# Side-chain replacements in a minibinder against a LuxR family regulator

The starting design was a helical minibinder of 64 residues, modelled with its first and third helices against a LuxR family transcriptional regulator from Clostridiaceae.

Target sequence: MIIENKKKEKLNETSSDYKIKKIIFFGLLLTNEKFNLTIRETQVLFEKYYRNSNGNEIAQKLNISQQTVKTHIKNVYSKLGVNSLKECRDLLKELLEKKD

Starting design: DEREEFIRYLRELFRQVLPPSERADRLMERYVRRLRGGENPREVFREAIGEAAELLEELEAAAQ

The two are predicted to dock like this:
């Protein structure tokens, strides 16, 4: 295949960078009892944040319905205390990235 | 069953992150046993992830 992929912005699942980000993400978000996210909710959030996946892509990757994905996103927003994708991304950026 | 979901995902995550090895398998199974033993799933997962990160770093250094 010689068609250029347009410098995909999604993380490659086999890269060391992807593996490290996944470890950090789940270590900070899944294990945080204040948020009380389920495993599925955390997986959906990871796909949305690092992979920029739409609901259909997330549903296919996780082998769940698109409606279930929407329910997970709604629950994640509620548990994180955010009301929009922008607020969600801002919160995650603050939690996952150091200022240095 | 939330405990079983944590066990299933712990295995999945270890296999995604760590190169295959007997050492990685033994580490994974140690934490699976703690989950089955009734320990707090999020606390066990936090410790497991920390040791997985240390093992990954060690295995990558050895593979130079």

From helix 1, binder F6, Y9, L13 and V17 covered a largely nonpolar surface that included target I23, F26, L30 and I39. From helix 3, binder F45, I49 and L56 lay along the target helix running from I20 to L30. Binder Q16 hydrogen-bonded to target K22, while binder N40, R42 and R46 made polar contacts around the target's T31 and the loop after it.

All structures here were predicted, and each effect on binding reflects a model's assessment of the interface rather than a measurement. Each round was built on, and compared with, the best design up to that point, called the working design.

## Round 1: L13F + P41E

Binder L13 rested against target K22, and P41, at the start of helix 3, had no steady target contact. The pair was predicted to be very harmful and was dropped. The model could not place the variant with confidence. Losing a proline that helps start a helix may have mattered, but this round did not separate the replacements.

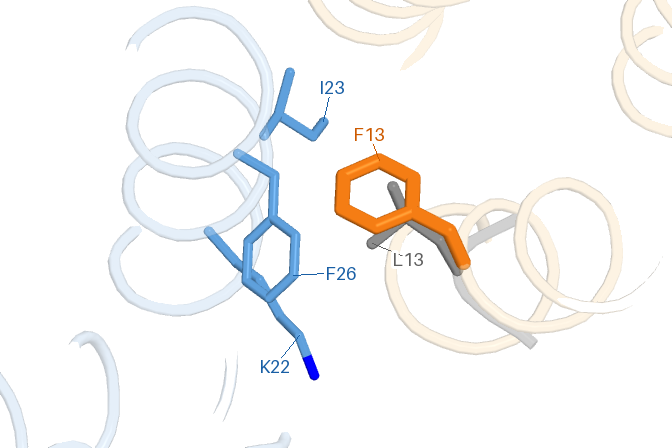
L13F beside target K22, I23 and F26, with the old side chain in gray, the new one in orange and target residues in blue. Dashes in these pictures mark polar contacts in a single prediction; some don't hold up in repeat predictions, and the text doesn't count them.

## Round 2: Y9A + R42E

Binder Y9 packed against target F26, I39 and Q43. Binder R42 hydrogen-bonded to target N36 and the backbone of L30 and L37, and lay against T31 and E33. This variant came out far behind in the prediction, with no reliable pose. Alanine removed an aromatic ring, and glutamate put a negative charge near target E33; either could have been costly.

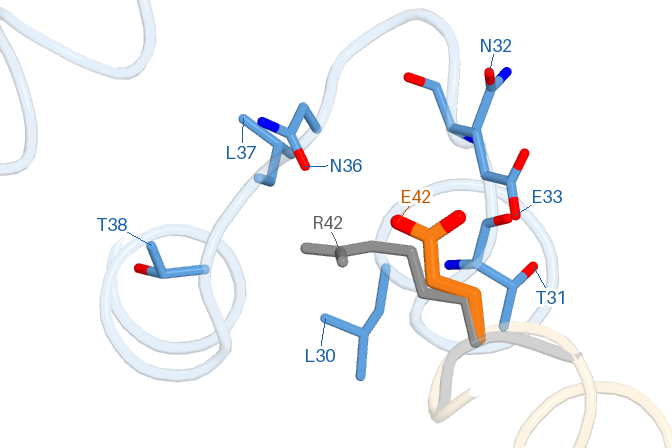
R42E near target L30, T31, E33, N36 and L37, with the variant laid onto the earlier design's pose.

## Round 3: Q16D + E57R

Binder Q16 hydrogen-bonded to target K22, while E57 made no lasting contact. The pair was predicted to be helpful and became part of the working design. D16 formed a salt bridge with target K22, and R57 still had no steady partner. Pairing opposite charges was the likelier source of the gain, although neither replacement was tested alone.

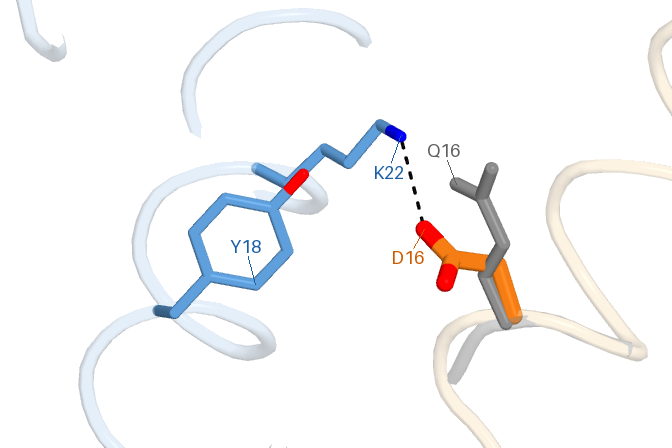
Q16D with target Y18 and K22.

## Round 4: R42M

Binder R42 reached into the target loop, bonding to N36 and the backbone of L30 and L37. Methionine there was predicted to be very harmful and was not kept. No dependable pose emerged. Methionine is long and flexible but cannot donate side-chain hydrogen bonds, which suggested that arginine's polar tip mattered.

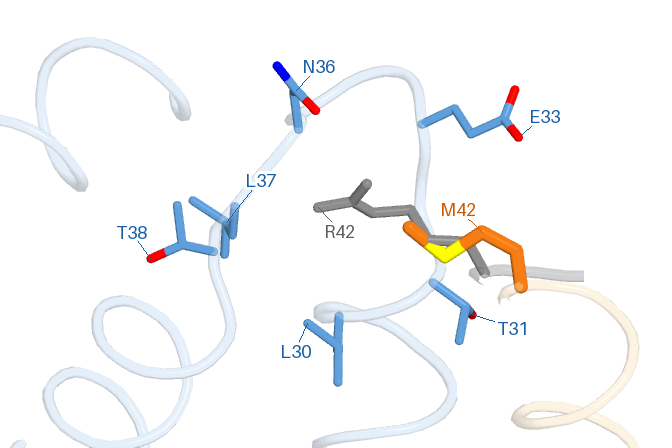
R42M with target L30, T31, E33, N36, L37 and T38.

## Round 5: I49M

Binder I49, in helix 3, sat against target I23, F26 and G27. The methionine variant came out ahead in the prediction and was carried forward. M49 touched target I23 and G27 but no longer F26. Elsewhere, binder L13 gained contact with target F26, binder V17 with target K22, and binder E60 with target S16. An unbranched side chain probably fitted the shallow surface at the glycine better, letting its neighbours settle.

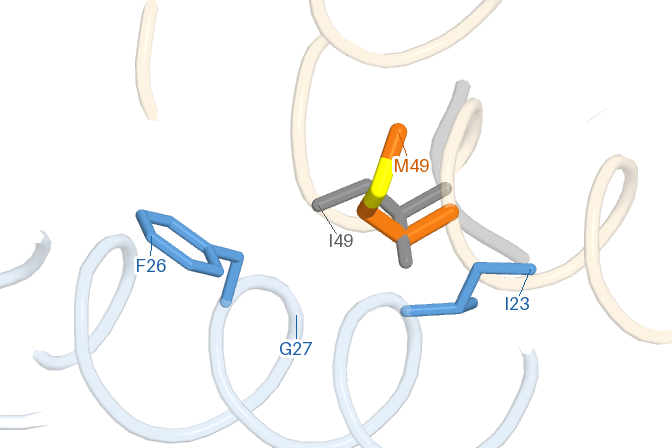
I49M against target I23, F26 and G27.

## Round 6: E5S + L13A

Binder E5 only grazed target I39, whereas L13 packed against target K22 and F26. The prediction put this pair far behind, and it was discarded. The pose was too uncertain to read contacts from. Removing leucine's nonpolar bulk seemed the likelier cause, though serine could also have weakened helix 1.

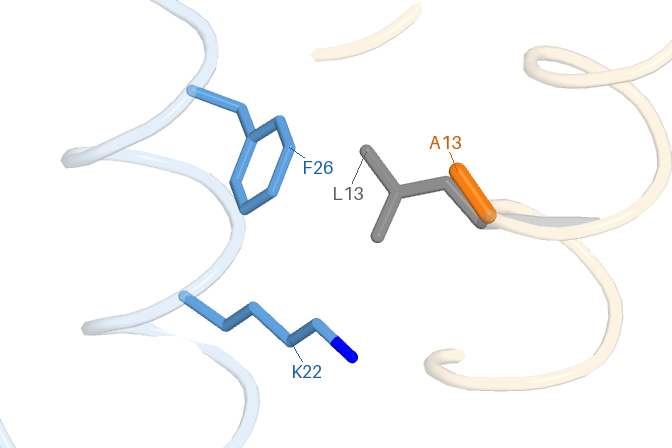
L13A with target K22 and F26.

## Round 7: Y9F

Binder Y9 lay against target F26, I39 and Q43. Removing its hydroxyl was predicted to be harmless but brought no gain, so tyrosine stayed. F9 kept those partners and added target L30, while binder V17 lost contact with target K22 and binder E60 lost a hydrogen bond to target S16. The ring apparently did most of the work here.

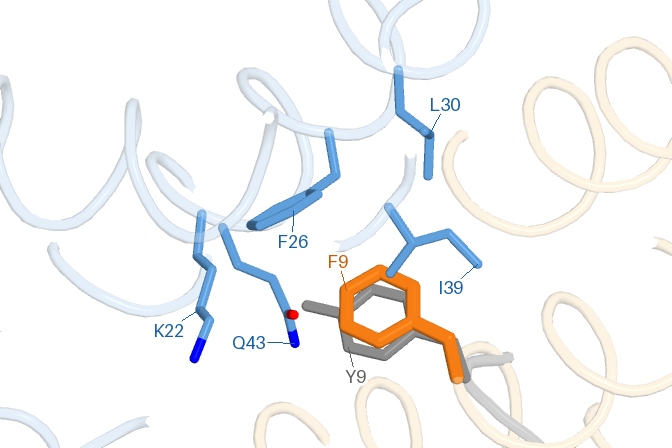
Y9F among target K22, F26, L30, I39 and Q43.

## Round 8: R42K + L56V

Binder R42 hydrogen-bonded into the target loop, and L56, late in helix 3, touched target K19 and I20. Together the replacements were predicted to be very harmful and were set aside. K42 lay against target L30 and T31 without arginine's hydrogen bonds, and V56 touched target S16 and I20. Positive charge alone probably could not substitute for arginine's broad array of donors, though valine may have shared in the loss.

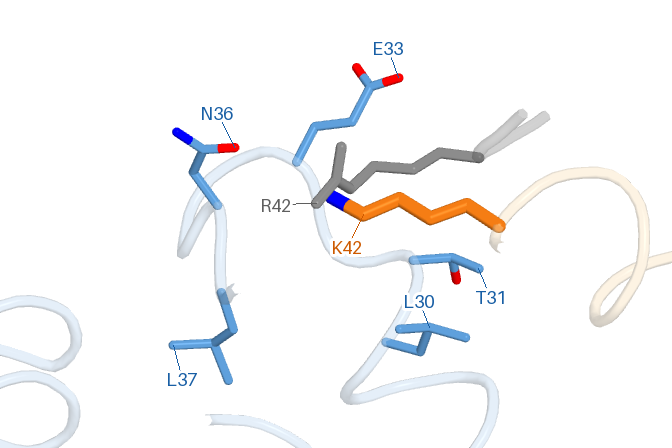
R42K with target L30, T31, E33, N36 and L37.

## Round 9: Y9F + M28E

Binder Y9 touched target F26, I39 and Q43, while M28, in helix 2, had no regular target contact. The variant fell far behind in the prediction and was dropped. F9 now lay against target I39, T42, Q43 and F46, and E28 remained off the interface. Binder R42 lost its bond to target N36, and binder V17 its contact with target K22. Since Y9F alone had been neutral, suspicion fell on M28E, whose charge may have disturbed the binder's own packing.

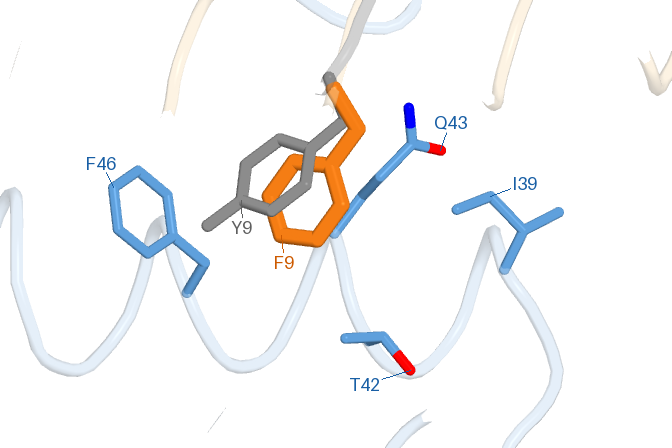
Y9F with target I39, T42, Q43 and F46, the old binder laid onto the new pose.

## Round 10: L13F

Binder L13 packed against target K22 and F26. Phenylalanine came out level in the prediction and was not adopted. F13 added target I23 and binder Y9 gained target L30, but binder V17 lost target K22. The site evidently had room for a ring, which pointed to P41E as the likelier problem in round 1, on an earlier background.

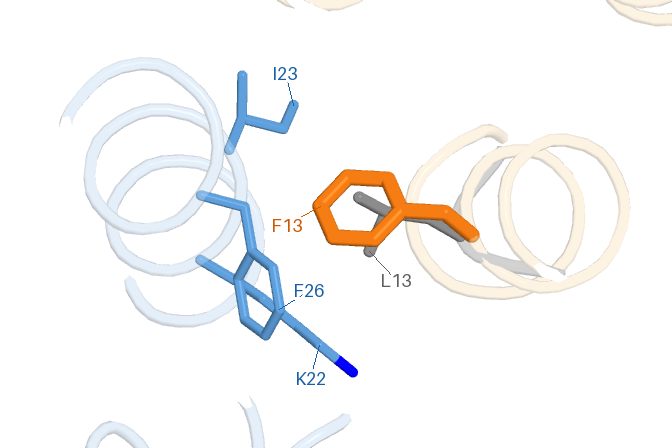
L13F against target K22, I23 and F26.

## Round 11: E5F + E60S

Binder E5 brushed target I39, and E60, near the end of helix 3, touched and hydrogen-bonded to target S16. This pair was predicted to be very harmful and went no further. F5 packed against target L30 and I39, while S60 scarcely reached target S16. Binder R42 gained a salt bridge with target E33, among other new contacts, but binder Y9 lost target Q43 and binder L13 and V17 both lost target K22. Gains at one end may have come at the expense of the other, with neither replacement isolated.

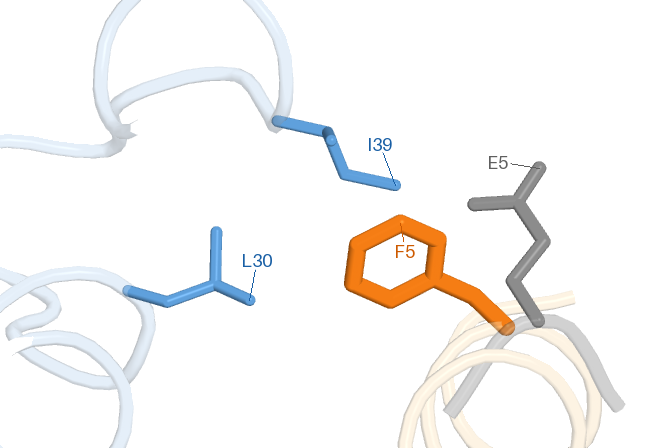
E5F with target L30 and I39, the old binder laid onto the new pose.

## Round 12: F45Q

Binder F45, in helix 3, covered target L30 and T31. Glutamine came out far behind in the prediction, and phenylalanine stayed. The model found no convincing placement. A polar amide was probably a poor cover for the leucine, and the ring may also have supported the binder's core.

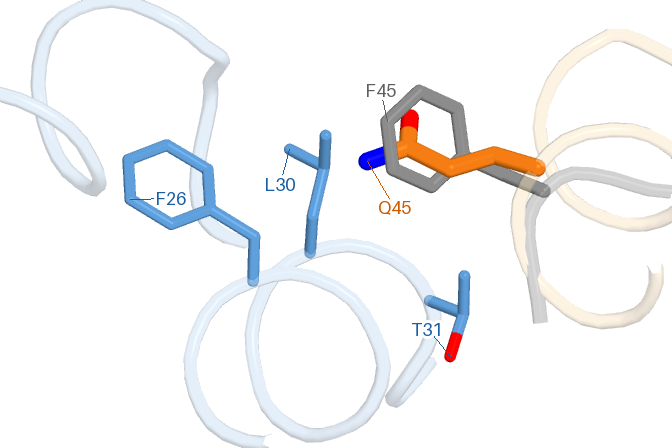
F45Q with target F26, L30 and T31.

## Round 13: R42Y

Binder R42 donated hydrogen bonds to target N36 and the backbone of L30 and L37. Tyrosine was predicted to be very harmful and was rejected. Y42 rested against target T31 and E33 without those bonds, and binder V17 lost target K22. A rigid ring with one hydroxyl apparently could not reproduce arginine's geometry.

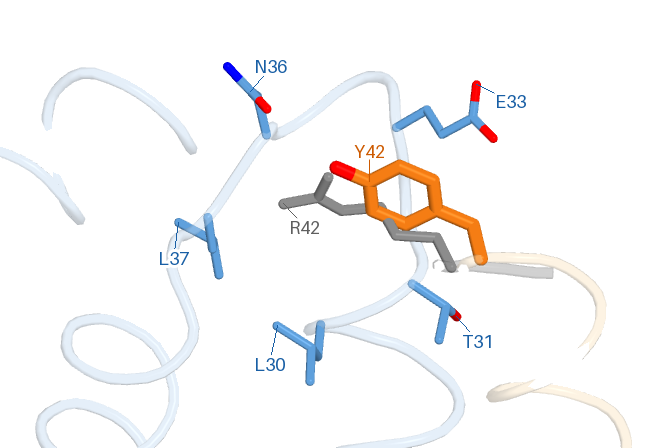
R42Y with target L30, T31, E33, N36 and L37.

## Round 14: Y9F + R42V

Binder Y9 packed against target F26, I39 and Q43, and R42 bonded into the target loop. The prediction placed this variant behind, so the working design stood. F9 again added target L30, while V42 touched only target T31. Binder E5 gained packing against target I39, and binder F45 against target F26. The missing arginine was the likely cause, though the contacts did not clearly explain why this loss was milder than with other replacements there.

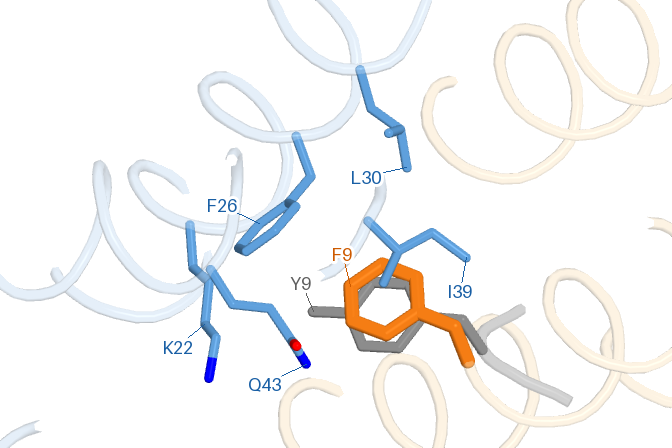
Y9F among target K22, F26, L30, I39 and Q43.

## Round 15: N40Y

Binder N40, in the loop before helix 3, made only marginal contact with target E33. Tyrosine was predicted to be harmless, without any advantage, and was not retained. Y40 found no steady partner, suggesting that this edge position contributed little.

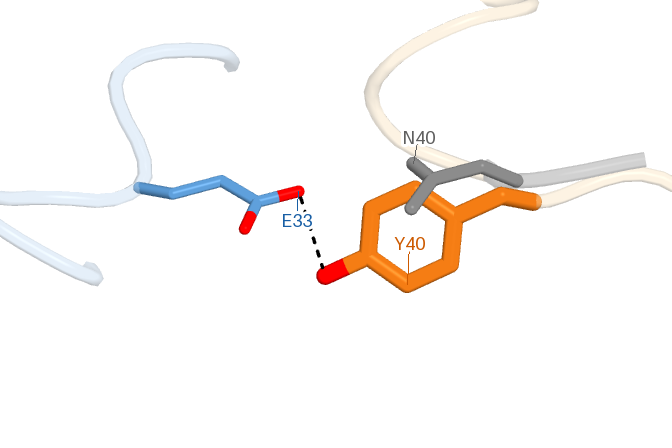
N40Y with target E33.

## Round 16: R42H

Binder R42 lay across target T31 and E33 to bond with N36 and the nearby backbone. With histidine, the design came out far behind in the prediction, and arginine remained. H42 touched only target T31. Histidine can donate hydrogen bonds, but it was probably too short to reach these acceptors.

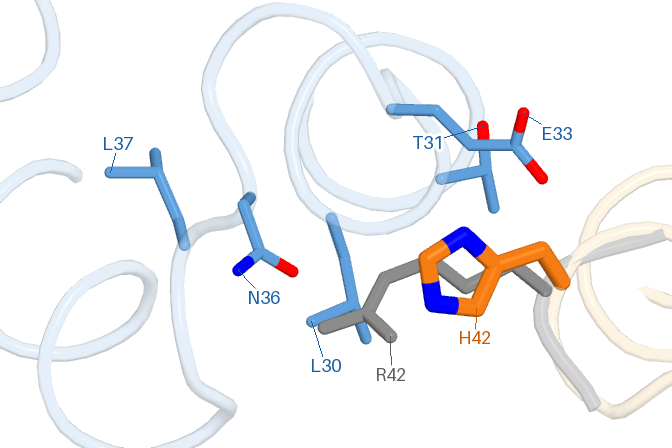
R42H with target L30, T31, E33, N36 and L37.

## Round 17: Y9F + L56A

Binder Y9 touched target F26, I39 and Q43, and L56 touched target K19 and I20. The pair came out about even in the prediction and was not carried forward. The pose shifted, however: F9 lay against target I39, T42, Q43 and F46, and A56 kept only target I20. Binder E2 and E5 gained contacts around target I39, while binder L13 lost target K22 and F26 and the D16 salt bridge broke. New contacts may have offset the losses, so this did not show that L56 was dispensable in the original pose.

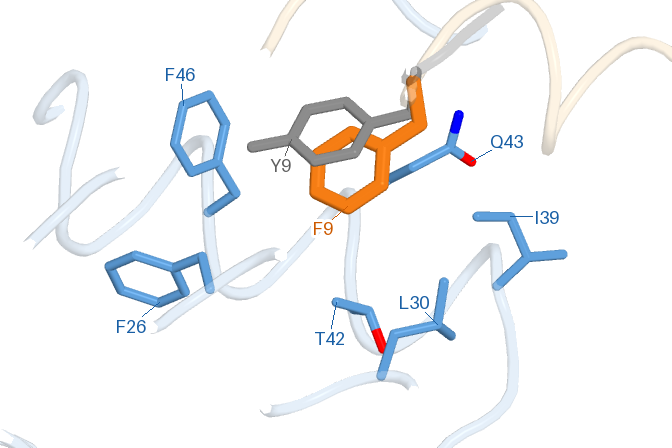
Y9F with target F26, L30, I39, T42, Q43 and F46, the old binder laid onto the new pose.

## Round 18: M49I + A53V

Binder M49 packed against target I23 and G27, and A53, one helical turn along, skimmed target I20 and I23. The combination was predicted to be very harmful and was dropped. I49 regained target F26, while V53 only grazed target I23 and I24. Binder L13 lost target F26 and binder E60 stopped packing against target S16, undoing gains from round 5. Restoring isoleucine probably explained part of the loss, and a second β-branched side chain may have added to it.

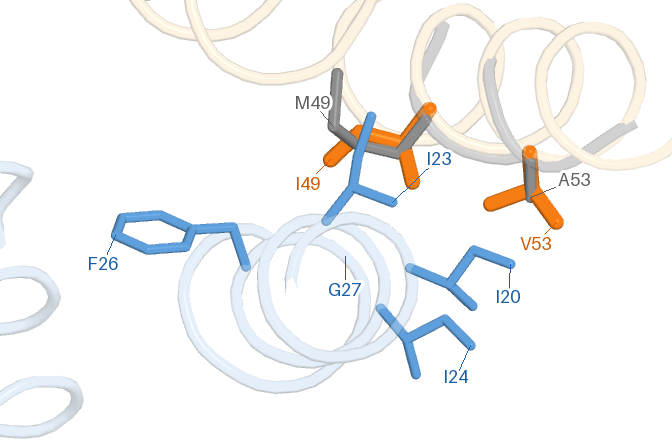
M49I + A53V with target I20, I23, I24, F26 and G27.

## Round 19: L13F + A53E

Binder L13 packed against target K22 and F26, while A53 hardly reached target I20 and I23. The pair was predicted to be helpful and entered the working design. F13 added target I23, and E53 packed against target I24. Binder Y9 gained target L30 and binder V17 lost target K22, as in round 10. Because L13F alone had been neutral, the gain probably came from A53E or from the combination. Glutamate's methylene groups may have covered the isoleucine while leaving the charge exposed.

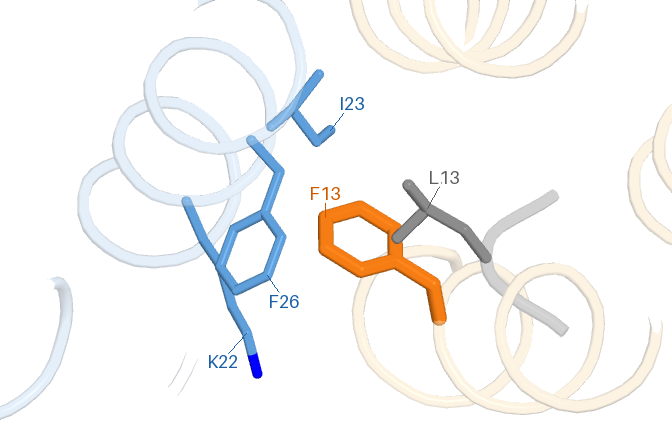
L13F against target K22, I23 and F26.

## The final design

The best design overall carried L13F + Q16D + I49M + A53E + E57R. It came out far ahead of the starting design in the prediction, with a confidently modelled interface in which binder R57 also touched target I20.

Final sequence: DEREEFIRYLREFFRDVLPPSERADRLMERYVRRLRGGENPREVFREAMGEAEELLRELEAAAQ

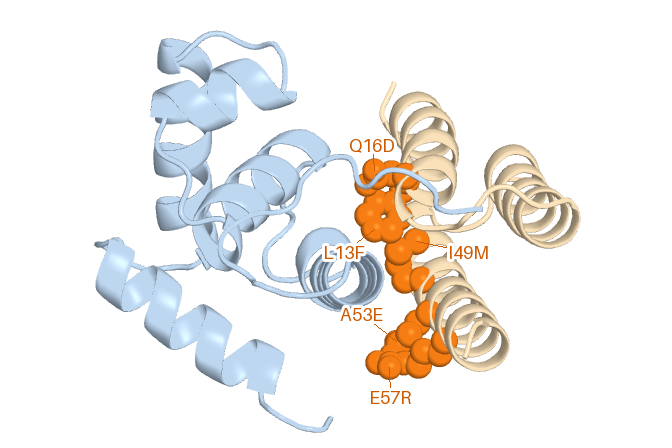
The whole final complex, with the target in pale blue, the binder in pale orange and side chains that differ from the start as orange spheres.

## What this target wants from a binder

The predictions favor arginine at binder position 42, hydrogen-bonding to target N36 and the backbone of L30 and L37. Every variant without it came out behind, whether the substitute was charged, nonpolar or aromatic.

Over target I23, F26, L30 and I39, they favor substantial nonpolar side chains on the binder: tyrosine or phenylalanine at 9, leucine or phenylalanine at 13, and phenylalanine at 45. Flexible methionine at 49 was preferred to isoleucine opposite target G27. Binder F6, V17 and R46 also sat in the interface but were never varied.

At the rim, the favored design paired binder D16 with target K22, E53 with target I24, and E60 with target S16, although none was tested alone. Binder position 40 accepted tyrosine without benefit.

The predictions argue against a polar side chain at binder 45 and, less firmly because the replacements came in pairs, against alanine at 9 or 13 and glutamate at 28 or 41. Those last positions made no steady target contact, so the binder's own fold probably needs as much care as the surface it presents.